# Reading a nanobody interface on a SiaC family protein

The target is a SiaC family regulatory phosphoprotein domain-containing protein from Flavobacteriales, possibly just one domain of it. The site is mostly helical, combining hydrophobic residues such as Leu72, Ile73 and Val107 with polar ones such as Asp77, Arg80, Thr81 and Gln84.

Target sequence: MSTLERNKTKNTPEIKASLTGNKGVIEIVGNSFPENAKSFYADLVDWLKSNEETLKEVEFNSDFHYMASSSLICFLDVLRTAIQIAGDENCTLNWKYEEDDDDILKVGQNFSKILSLKINLIPY

The binder is a 123-residue nanobody, numbered sequentially along its chain rather than by an antibody scheme.

Starting design: QVQLVESGGGLVQAGGSLRLSCAASESIDSLDEMGWFRQAPGPEREFVATIIIGWGSIYYRNSVKGRFTISRDNAKNTVYLQMNNMKPEDTAVYYCAALRVTDSGRLKIEDYWGQGTQVTVSS

Co-folded model of the target and the binder:
Amino acid sequence: MSTLERNKTKNTPEIKASLTGNKGVIEIVGNSFPENAKSFYADLVDWLKSNEETLKEVEFNSDFHYMASSSLICFLDVLRTAIQIAGDENCTLNWKYEEDDDDILKVGQNFSKILSLKINLIPY
Amino acid sequence: QVQLVESGGGLVQAGGSLRLSCAASESIDSLDEMGWFRQAPGPEREFVATIIIGWGSIYYRNSVKGRFTISRDNAKNTVYLQMNNMKPEDTAVYYCAALRVTDSGRLKIEDYWGQGTQVTVSS
């Protein structure tokens, strides 16, 4: 399964995941407060696991506009899965946030403290 | 404030085993993730093993997978790291860490860290 696509809804972000060679690129944009965050993010976890023998590098490009606490924990689960598959030295998180969105910025800063992958905090 | 206290560190010969304990001052069911990190001289702390408390997902750093096991005892509010077949590169200060996420109208993320316990593996 070389691609995963999910359309944005009012409660869930757009997701695009693709595999080119040995590199996975995962793009996430929008609001995340699904009624069942575990079920929603299971698609990403399953996509990562289904490609685990091929994935040697994973890049996340995240632009969360709003994020419920359950989505934060589920996204952490996604990131941990990628790190276990490709290794922390081969994973990158590009965390985009609006400059005056203190809550999203703080999530990215906390991920920097608890995750060992490369994290770029990118204001816009 | 959640207090985390590590114990069980020490000196072990290569190939040996140690078991680390991390006692939490609250029920671990009130936490979202707990785990172990380590720091050798120079580099930043690196992930070793974690468990996501709500549904029990367990993750290991690839270099310890198959040798280390994370587990928990809810009755004792304690998380363990069983370290088998230890290697000199496992030498580090090991830290217990925990994460709590709340949303009471504003997303709040708190991380808690123990003081660390030294593990030394002699060749």

All structures and effects of sequence changes here are computed, not measured. Each trial modifies the current lead, initially the starting design, and is compared with it.

## 1. Leu107→Phe + Asp111→Tyr

This CDR3 pair is predicted to impair binding severely. Binder Leu107 packs on target Ser69, Leu72 and Val107, while binder Asp111 hydrogen-bonds to Asn110 and forms a salt bridge with Lys113. The aromatic replacements add bulk and remove that charge, but the variant has no reliable pose, and neither change can be singled out.

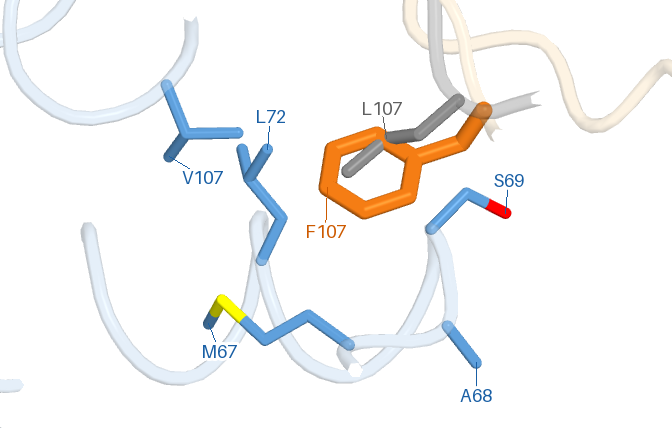
Leu107→Phe near target Ser69, Leu72 and Val107, with the old side chain gray, the new one orange and target residues blue. Throughout, dashed lines are the polar contacts of just the one model drawn; some don't hold up in repeat predictions, and the text doesn't count them.

## 2. Tyr59→Glu + Ile109→Ser

The calculation strongly disfavors this combination. In CDR2, Tyr59 hydrogen-bonds to target Asp77 and Thr81 and lies against Arg80 and Gln84; in CDR3, Ile109 covers target Leu72, Val107 and Asn110. No dependable complex emerges. An acid near Asp77 and the loss of hydrophobic surface could each contribute.

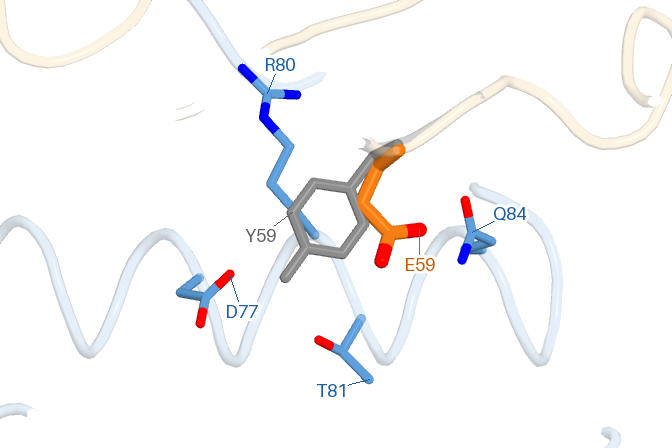
Tyr59→Glu, laid onto the earlier design's pose, with target Asp77, Arg80, Thr81 and Gln84.

## 3. Tyr59→Arg

Arginine is predicted to impair binding greatly. It forms a salt bridge with target Asp77 and keeps a hydrogen bond to Thr81, but loses the Gln84 contact and approaches positively charged Lys49. Binder Trp55 also stops packing on Asp77. Apparently the new ion pair cannot replace the fit of the tyrosine ring.

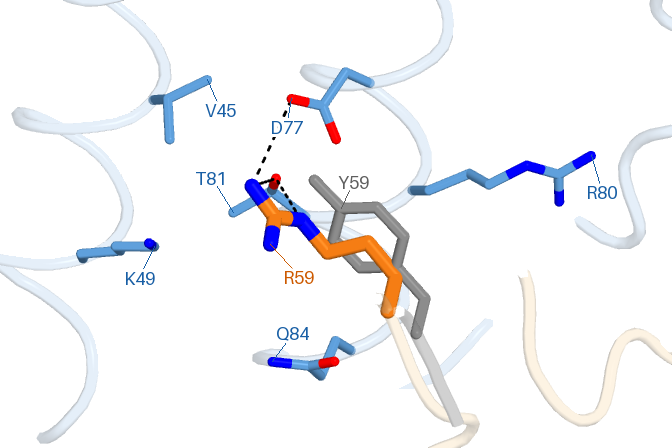
Tyr59→Arg with target Lys49, Asp77, Arg80, Thr81 and Gln84.

## 4. Gly54→Glu + Ile109→Val

Together these are predicted to improve binding, and both enter the current lead. CDR2 position 54 makes no persistent target contact before or after. The shorter Val109 keeps target Asn110 but lets go of Leu72 and Val107. The contacts do not explain the gain, and neither change is tested alone.

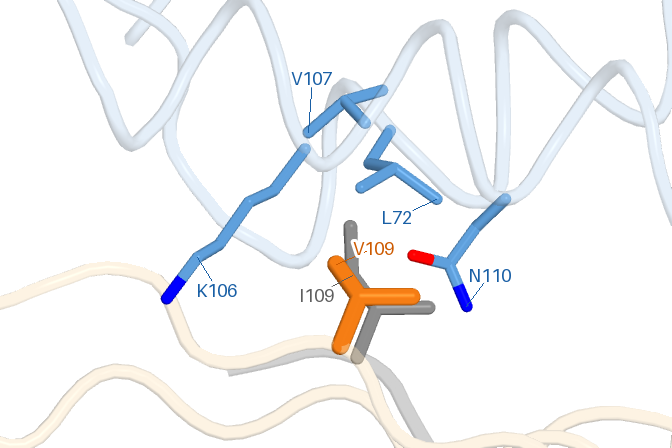
Ile109→Val with target Leu72, Lys106, Val107 and Asn110.

## 5. Trp55→Ser

Serine is disfavored by the calculation, so Trp55 stays. This CDR2 indole spreads over target Lys38, Ile73, Cys74 and Asp77, whereas serine only grazes Lys38 and Asp77. Binder Thr50 also loses its packing on Arg80. The likely cost is uncovering a hydrophobic patch that a small polar side chain cannot reach.

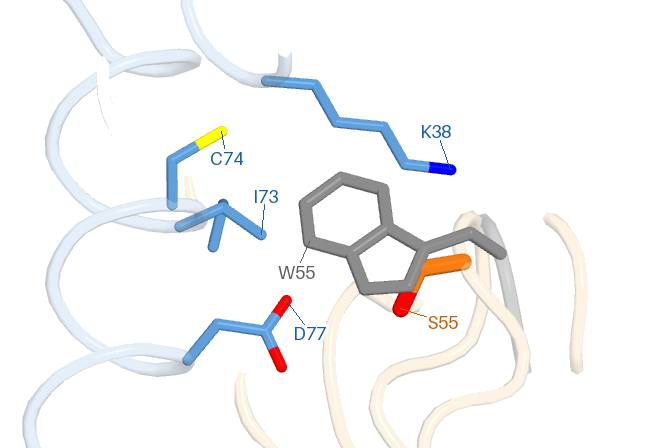
Trp55→Ser with target Lys38, Ile73, Cys74 and Asp77.

## 6. Asp32→Met + Tyr59→Lys

A large impairment of binding is predicted, with no trustworthy pose. CDR1 Asp32 normally rests on target Ile73, a plausible partner for methionine. Lysine removes the ring lying along target Arg80, Thr81 and Gln84, which recalls trial 3, though the two effects cannot be separated.

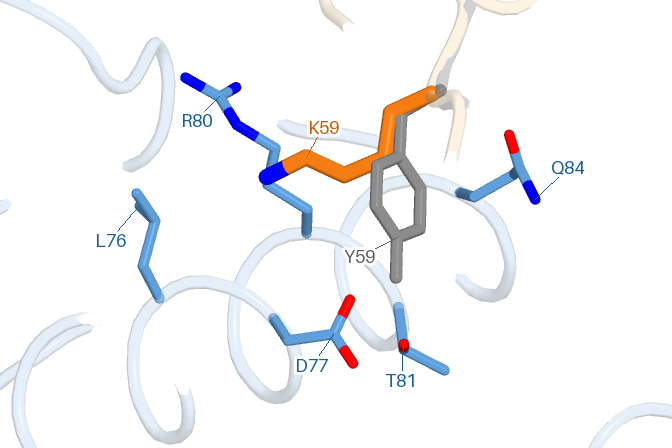
Tyr59→Lys, laid onto the earlier design's pose, with target Asp77, Arg80, Thr81 and Gln84.

## 7. Thr50→Met + Arg106→Gly

This pair is heavily disfavored by the calculation. In CDR2, Met50 still packs on target Arg80 but lacks threonine's hydrogen bond to it. In CDR3, Gly106 gives up a salt bridge with target Asp103. The binder's own Asp103 gains contact with target Ser69, while Tyr59 loses its hydrogen bonds to Thr81 and the Asp77 backbone. Either change could be responsible.

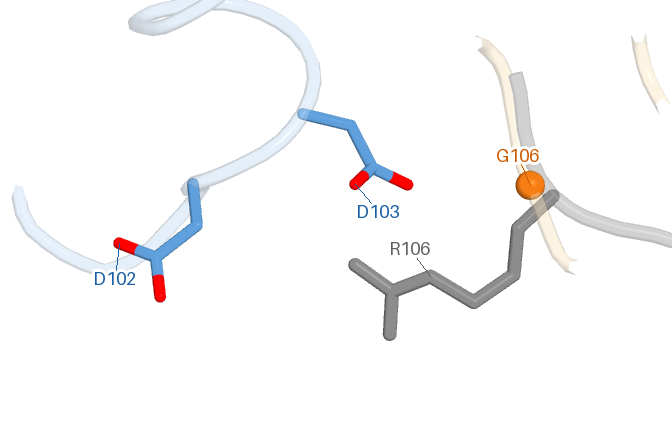
Arg106→Gly with target Asp102 and Asp103.

## 8. Val101→Ile

Isoleucine is predicted to improve binding and joins the current lead. This CDR3 position packs on target Ser69, Leu72 and Ile73 both before and after, so the extra carbon probably fills the same largely hydrophobic space more completely. Binder Val109 gains a backbone hydrogen bond to Asn110. The gain comes despite binder Thr50 losing its hold on Arg80, and Phe47 its backbone hydrogen bond to Ser116.

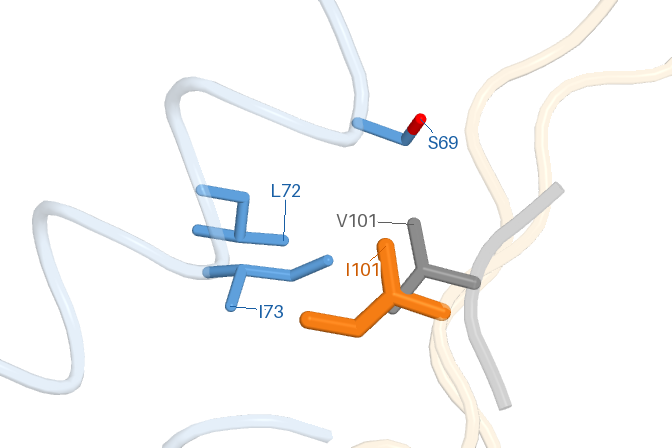
Val101→Ile with target Ser69, Leu72 and Ile73.

## 9. Tyr59→Asp + Asp111→Trp

Binding is predicted to be badly impaired. The changes remove Tyr59's hydrogen bonds to target Asp77 and Thr81 and put a bulky indole where binder Asp111 now packs on Lys113. Repulsion between Asp59 and target Asp77 is plausible, but the pose is too uncertain to interpret.

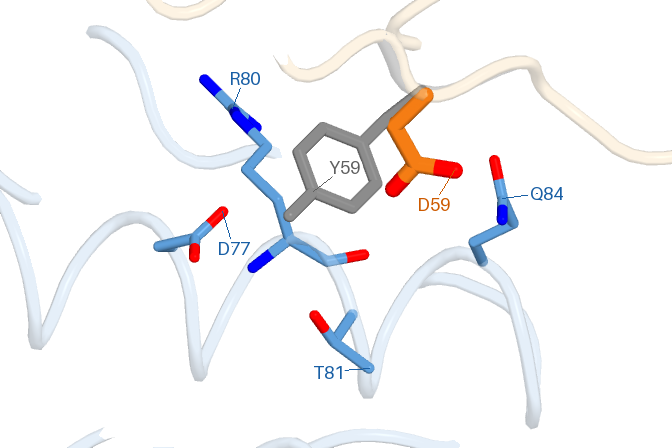
Tyr59→Asp, laid onto the earlier design's pose, with target Asp77, Arg80, Thr81 and Gln84.

## 10. Leu107→Trp

The calculation disfavors tryptophan by a wide margin. Leucine sits among target Met67, Ser69, Leu72 and Val107. The indole loses Ser69, reaches target Asp103 and Ile104, and hydrogen-bonds to the Met67 backbone; elsewhere, framework Phe47 leaves target Ile83. The new contacts suggest no benefit in themselves: the ring may simply be too large for this recess, as phenylalanine may be in trial 1.

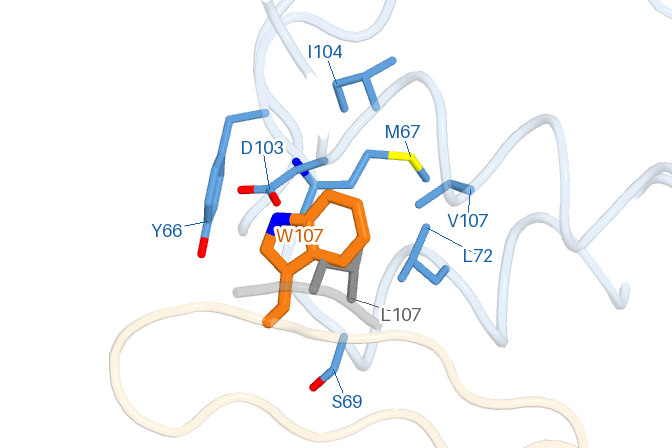
Leu107→Trp with target Met67, Ser69, Leu72, Asp103, Ile104 and Val107.

## 11. Lys108→Arg

Predicted binding is essentially unchanged, and the current lead keeps lysine. Neither side chain at this CDR3 position contacts the target consistently, so exchanging one positive charge for another has little to alter.

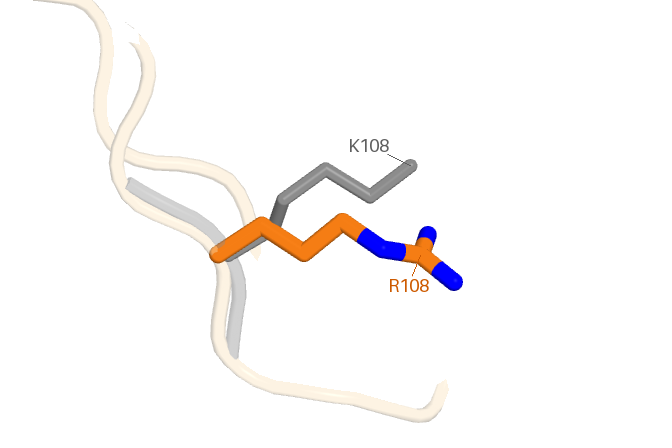
Lys108→Arg, with no target residue close enough to be drawn.

## 12. Tyr59→Ser

This single change is predicted to impair binding sharply. Serine loses the hydrogen bonds to target Asp77 and Thr81 and only brushes Arg80, Thr81 and Gln84. Binder Ser57 finds Asp77 and Thr50 returns to Arg80, without making up the loss. A hydroxyl seems insufficient without the ring that positions it and supplies packing.

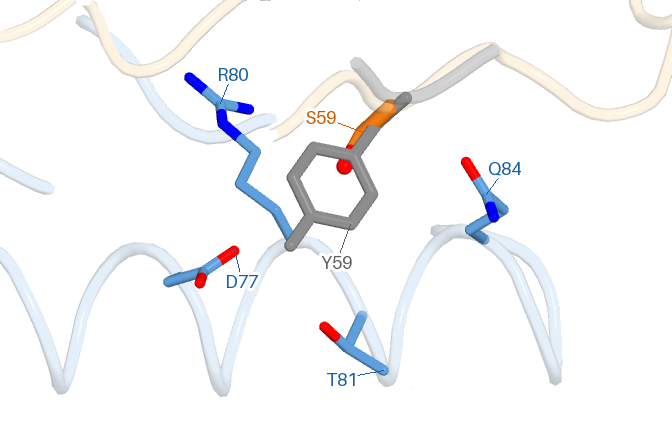
Tyr59→Ser with target Asp77, Arg80, Thr81 and Gln84.

## 13. Asp32→Ser

The calculation has no clear preference, so aspartate stays. Serine packs on target Ile73 as aspartate does, and binder Ile52 picks up Leu76. The negative charge seems dispensable, which makes sense against a hydrocarbon partner.

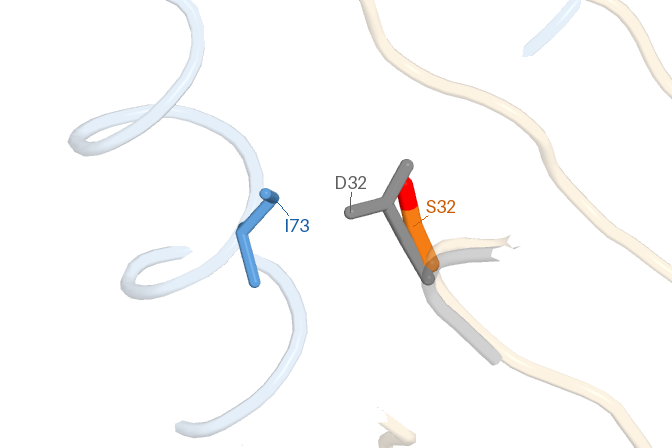
Asp32→Ser with target Ile73.

## 14. Arg106→Gly

On its own, this change leaves predicted binding about level and is not adopted. Glycine loses the salt bridge with target Asp103, but also removes a positive charge near target Lys106, and binder Asp103 gains hydrogen bonds to Ser69. These effects may cancel. That points to Thr50→Met as the likelier problem in trial 7, although the current lead has changed since.

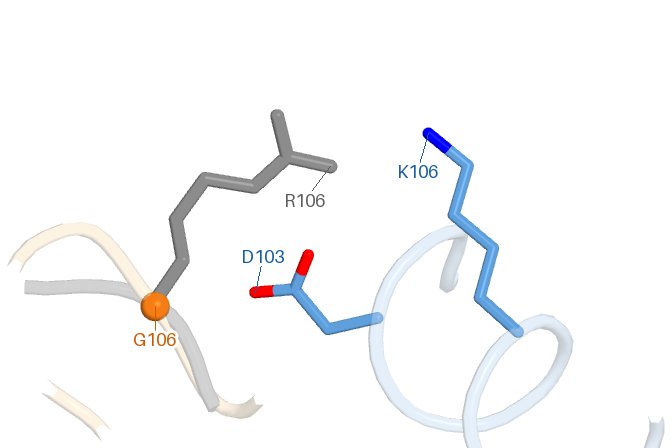
Arg106→Gly with target Asp103 and Lys106.

## 15. Ile58→Leu + Arg106→Gly

The pair is neither favored nor disfavored by the calculation, and the current lead stands. CDR2 position 58 only skims target Gln84 as either isomer. Gly106 again gives up the salt bridge while binder Asp103 settles against target Ser69. Set beside trial 14, leucine appears to make little difference.

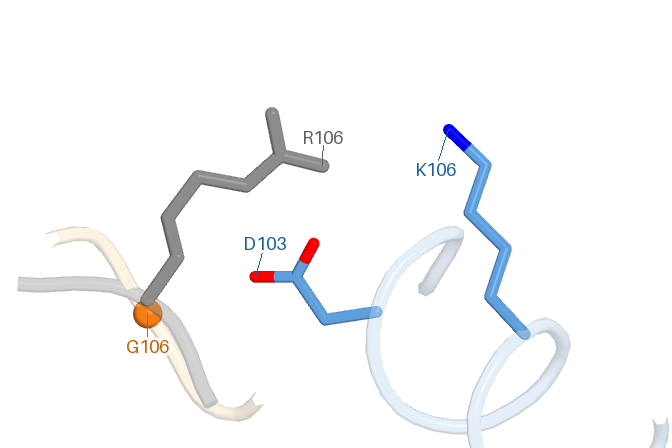
Arg106→Gly with target Asp103 and Lys106.

## 16. Thr50→Glu

Glutamate is predicted to impair binding drastically. Binder Thr50 now makes only glancing contact with target Arg80, and although an acid might pair with that arginine, no reliable pose results. Taken with trial 7, this suggests little room for a longer side chain, though the contacts cannot confirm it.

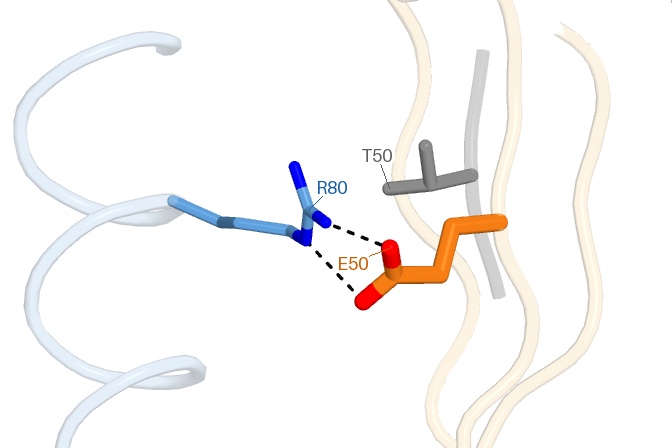
Thr50→Glu with target Arg80.

## 17. Asp32→Asn

No appreciable effect on binding is predicted, and Asp32 is retained. The amide has nearly the shape of the acid and keeps the contact with target Ile73. As with serine, removing the charge seems to cost nothing.

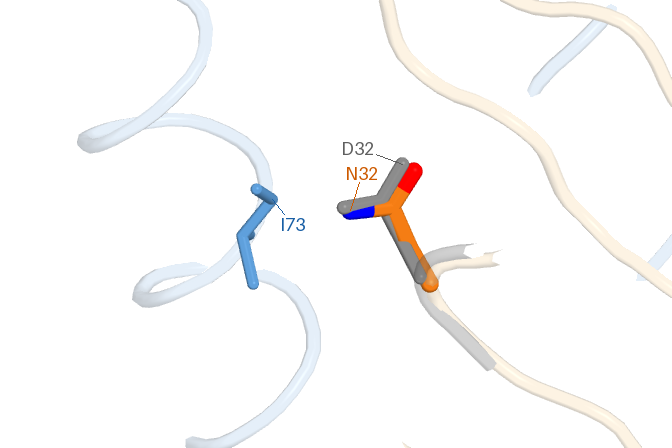
Asp32→Asn with target Ile73.

## 18. Tyr59→Asn

The calculation disfavors asparagine, though less severely than serine or arginine. It still packs on target Arg80 and Gln84 but loses the hydrogen bonds to Asp77 and Thr81. Binder Trp55 and Ser57 now bond to Asp77, perhaps softening the loss. Of the residues tried here, only tyrosine combines these hydrogen bonds with packing from Arg80 to Gln84.

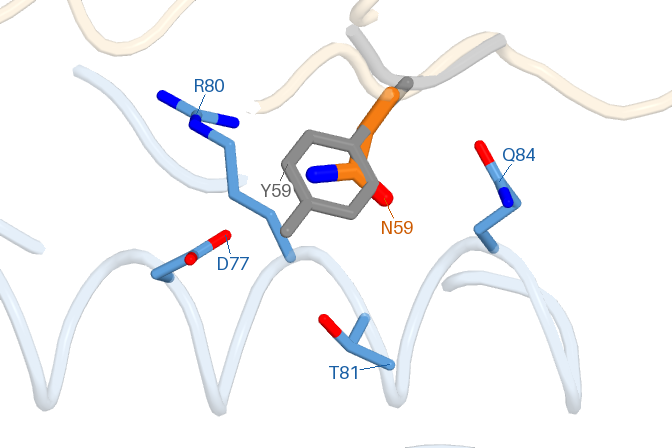
Tyr59→Asn with target Asp77, Arg80, Thr81 and Gln84.

## The resulting design

The best design is the one from trial 8, carrying Gly54→Glu + Val101→Ile + Ile109→Val. Its interface is modelled with confidence, and it is predicted to bind far better than the start.

Final design: QVQLVESGGGLVQAGGSLRLSCAASESIDSLDEMGWFRQAPGPEREFVATIIIEWGSIYYRNSVKGRFTISRDNAKNTVYLQMNNMKPEDTAVYYCAALRITDSGRLKVEDYWGQGTQVTVSS

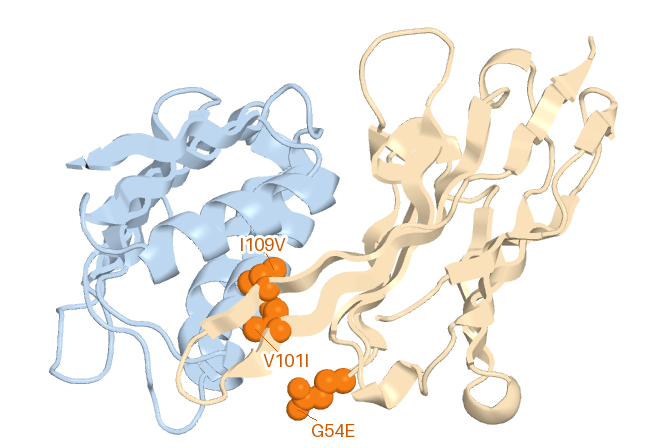
The whole final complex, with the target pale blue, the binder pale orange and side chains that differ from the start as orange spheres.

## What this target wants

The predictions favor two aromatic anchors in CDR2: Tyr59, bonding to target Asp77 and Thr81 while packing along Arg80 and Gln84, and Trp55, covering target Ile73 and Cys74. In CDR3 they favor well-fitted aliphatic side chains, with Ile101 against target Ser69, Leu72 and Ile73, and Leu107 between target Met67 and Val107. Val109 against target Asn110 is favored together with Glu54.

Binder Glu33 and Arg61 form salt bridges with target Arg80 and Asp88, and binder Phe37, Leu99 and Trp113 pack on target Ile114, but their importance is untested. Binder positions 32, 58, 106 and 108 tolerate Ser or Asn, Leu, Gly and Arg, respectively.

The calculations argue against charged or small polar replacements for Tyr59, shrinking Trp55, enlarging Leu107 to tryptophan and, more tentatively, lengthening Thr50. At this site they appear to reward close fit more than an added charge or hydrogen bond.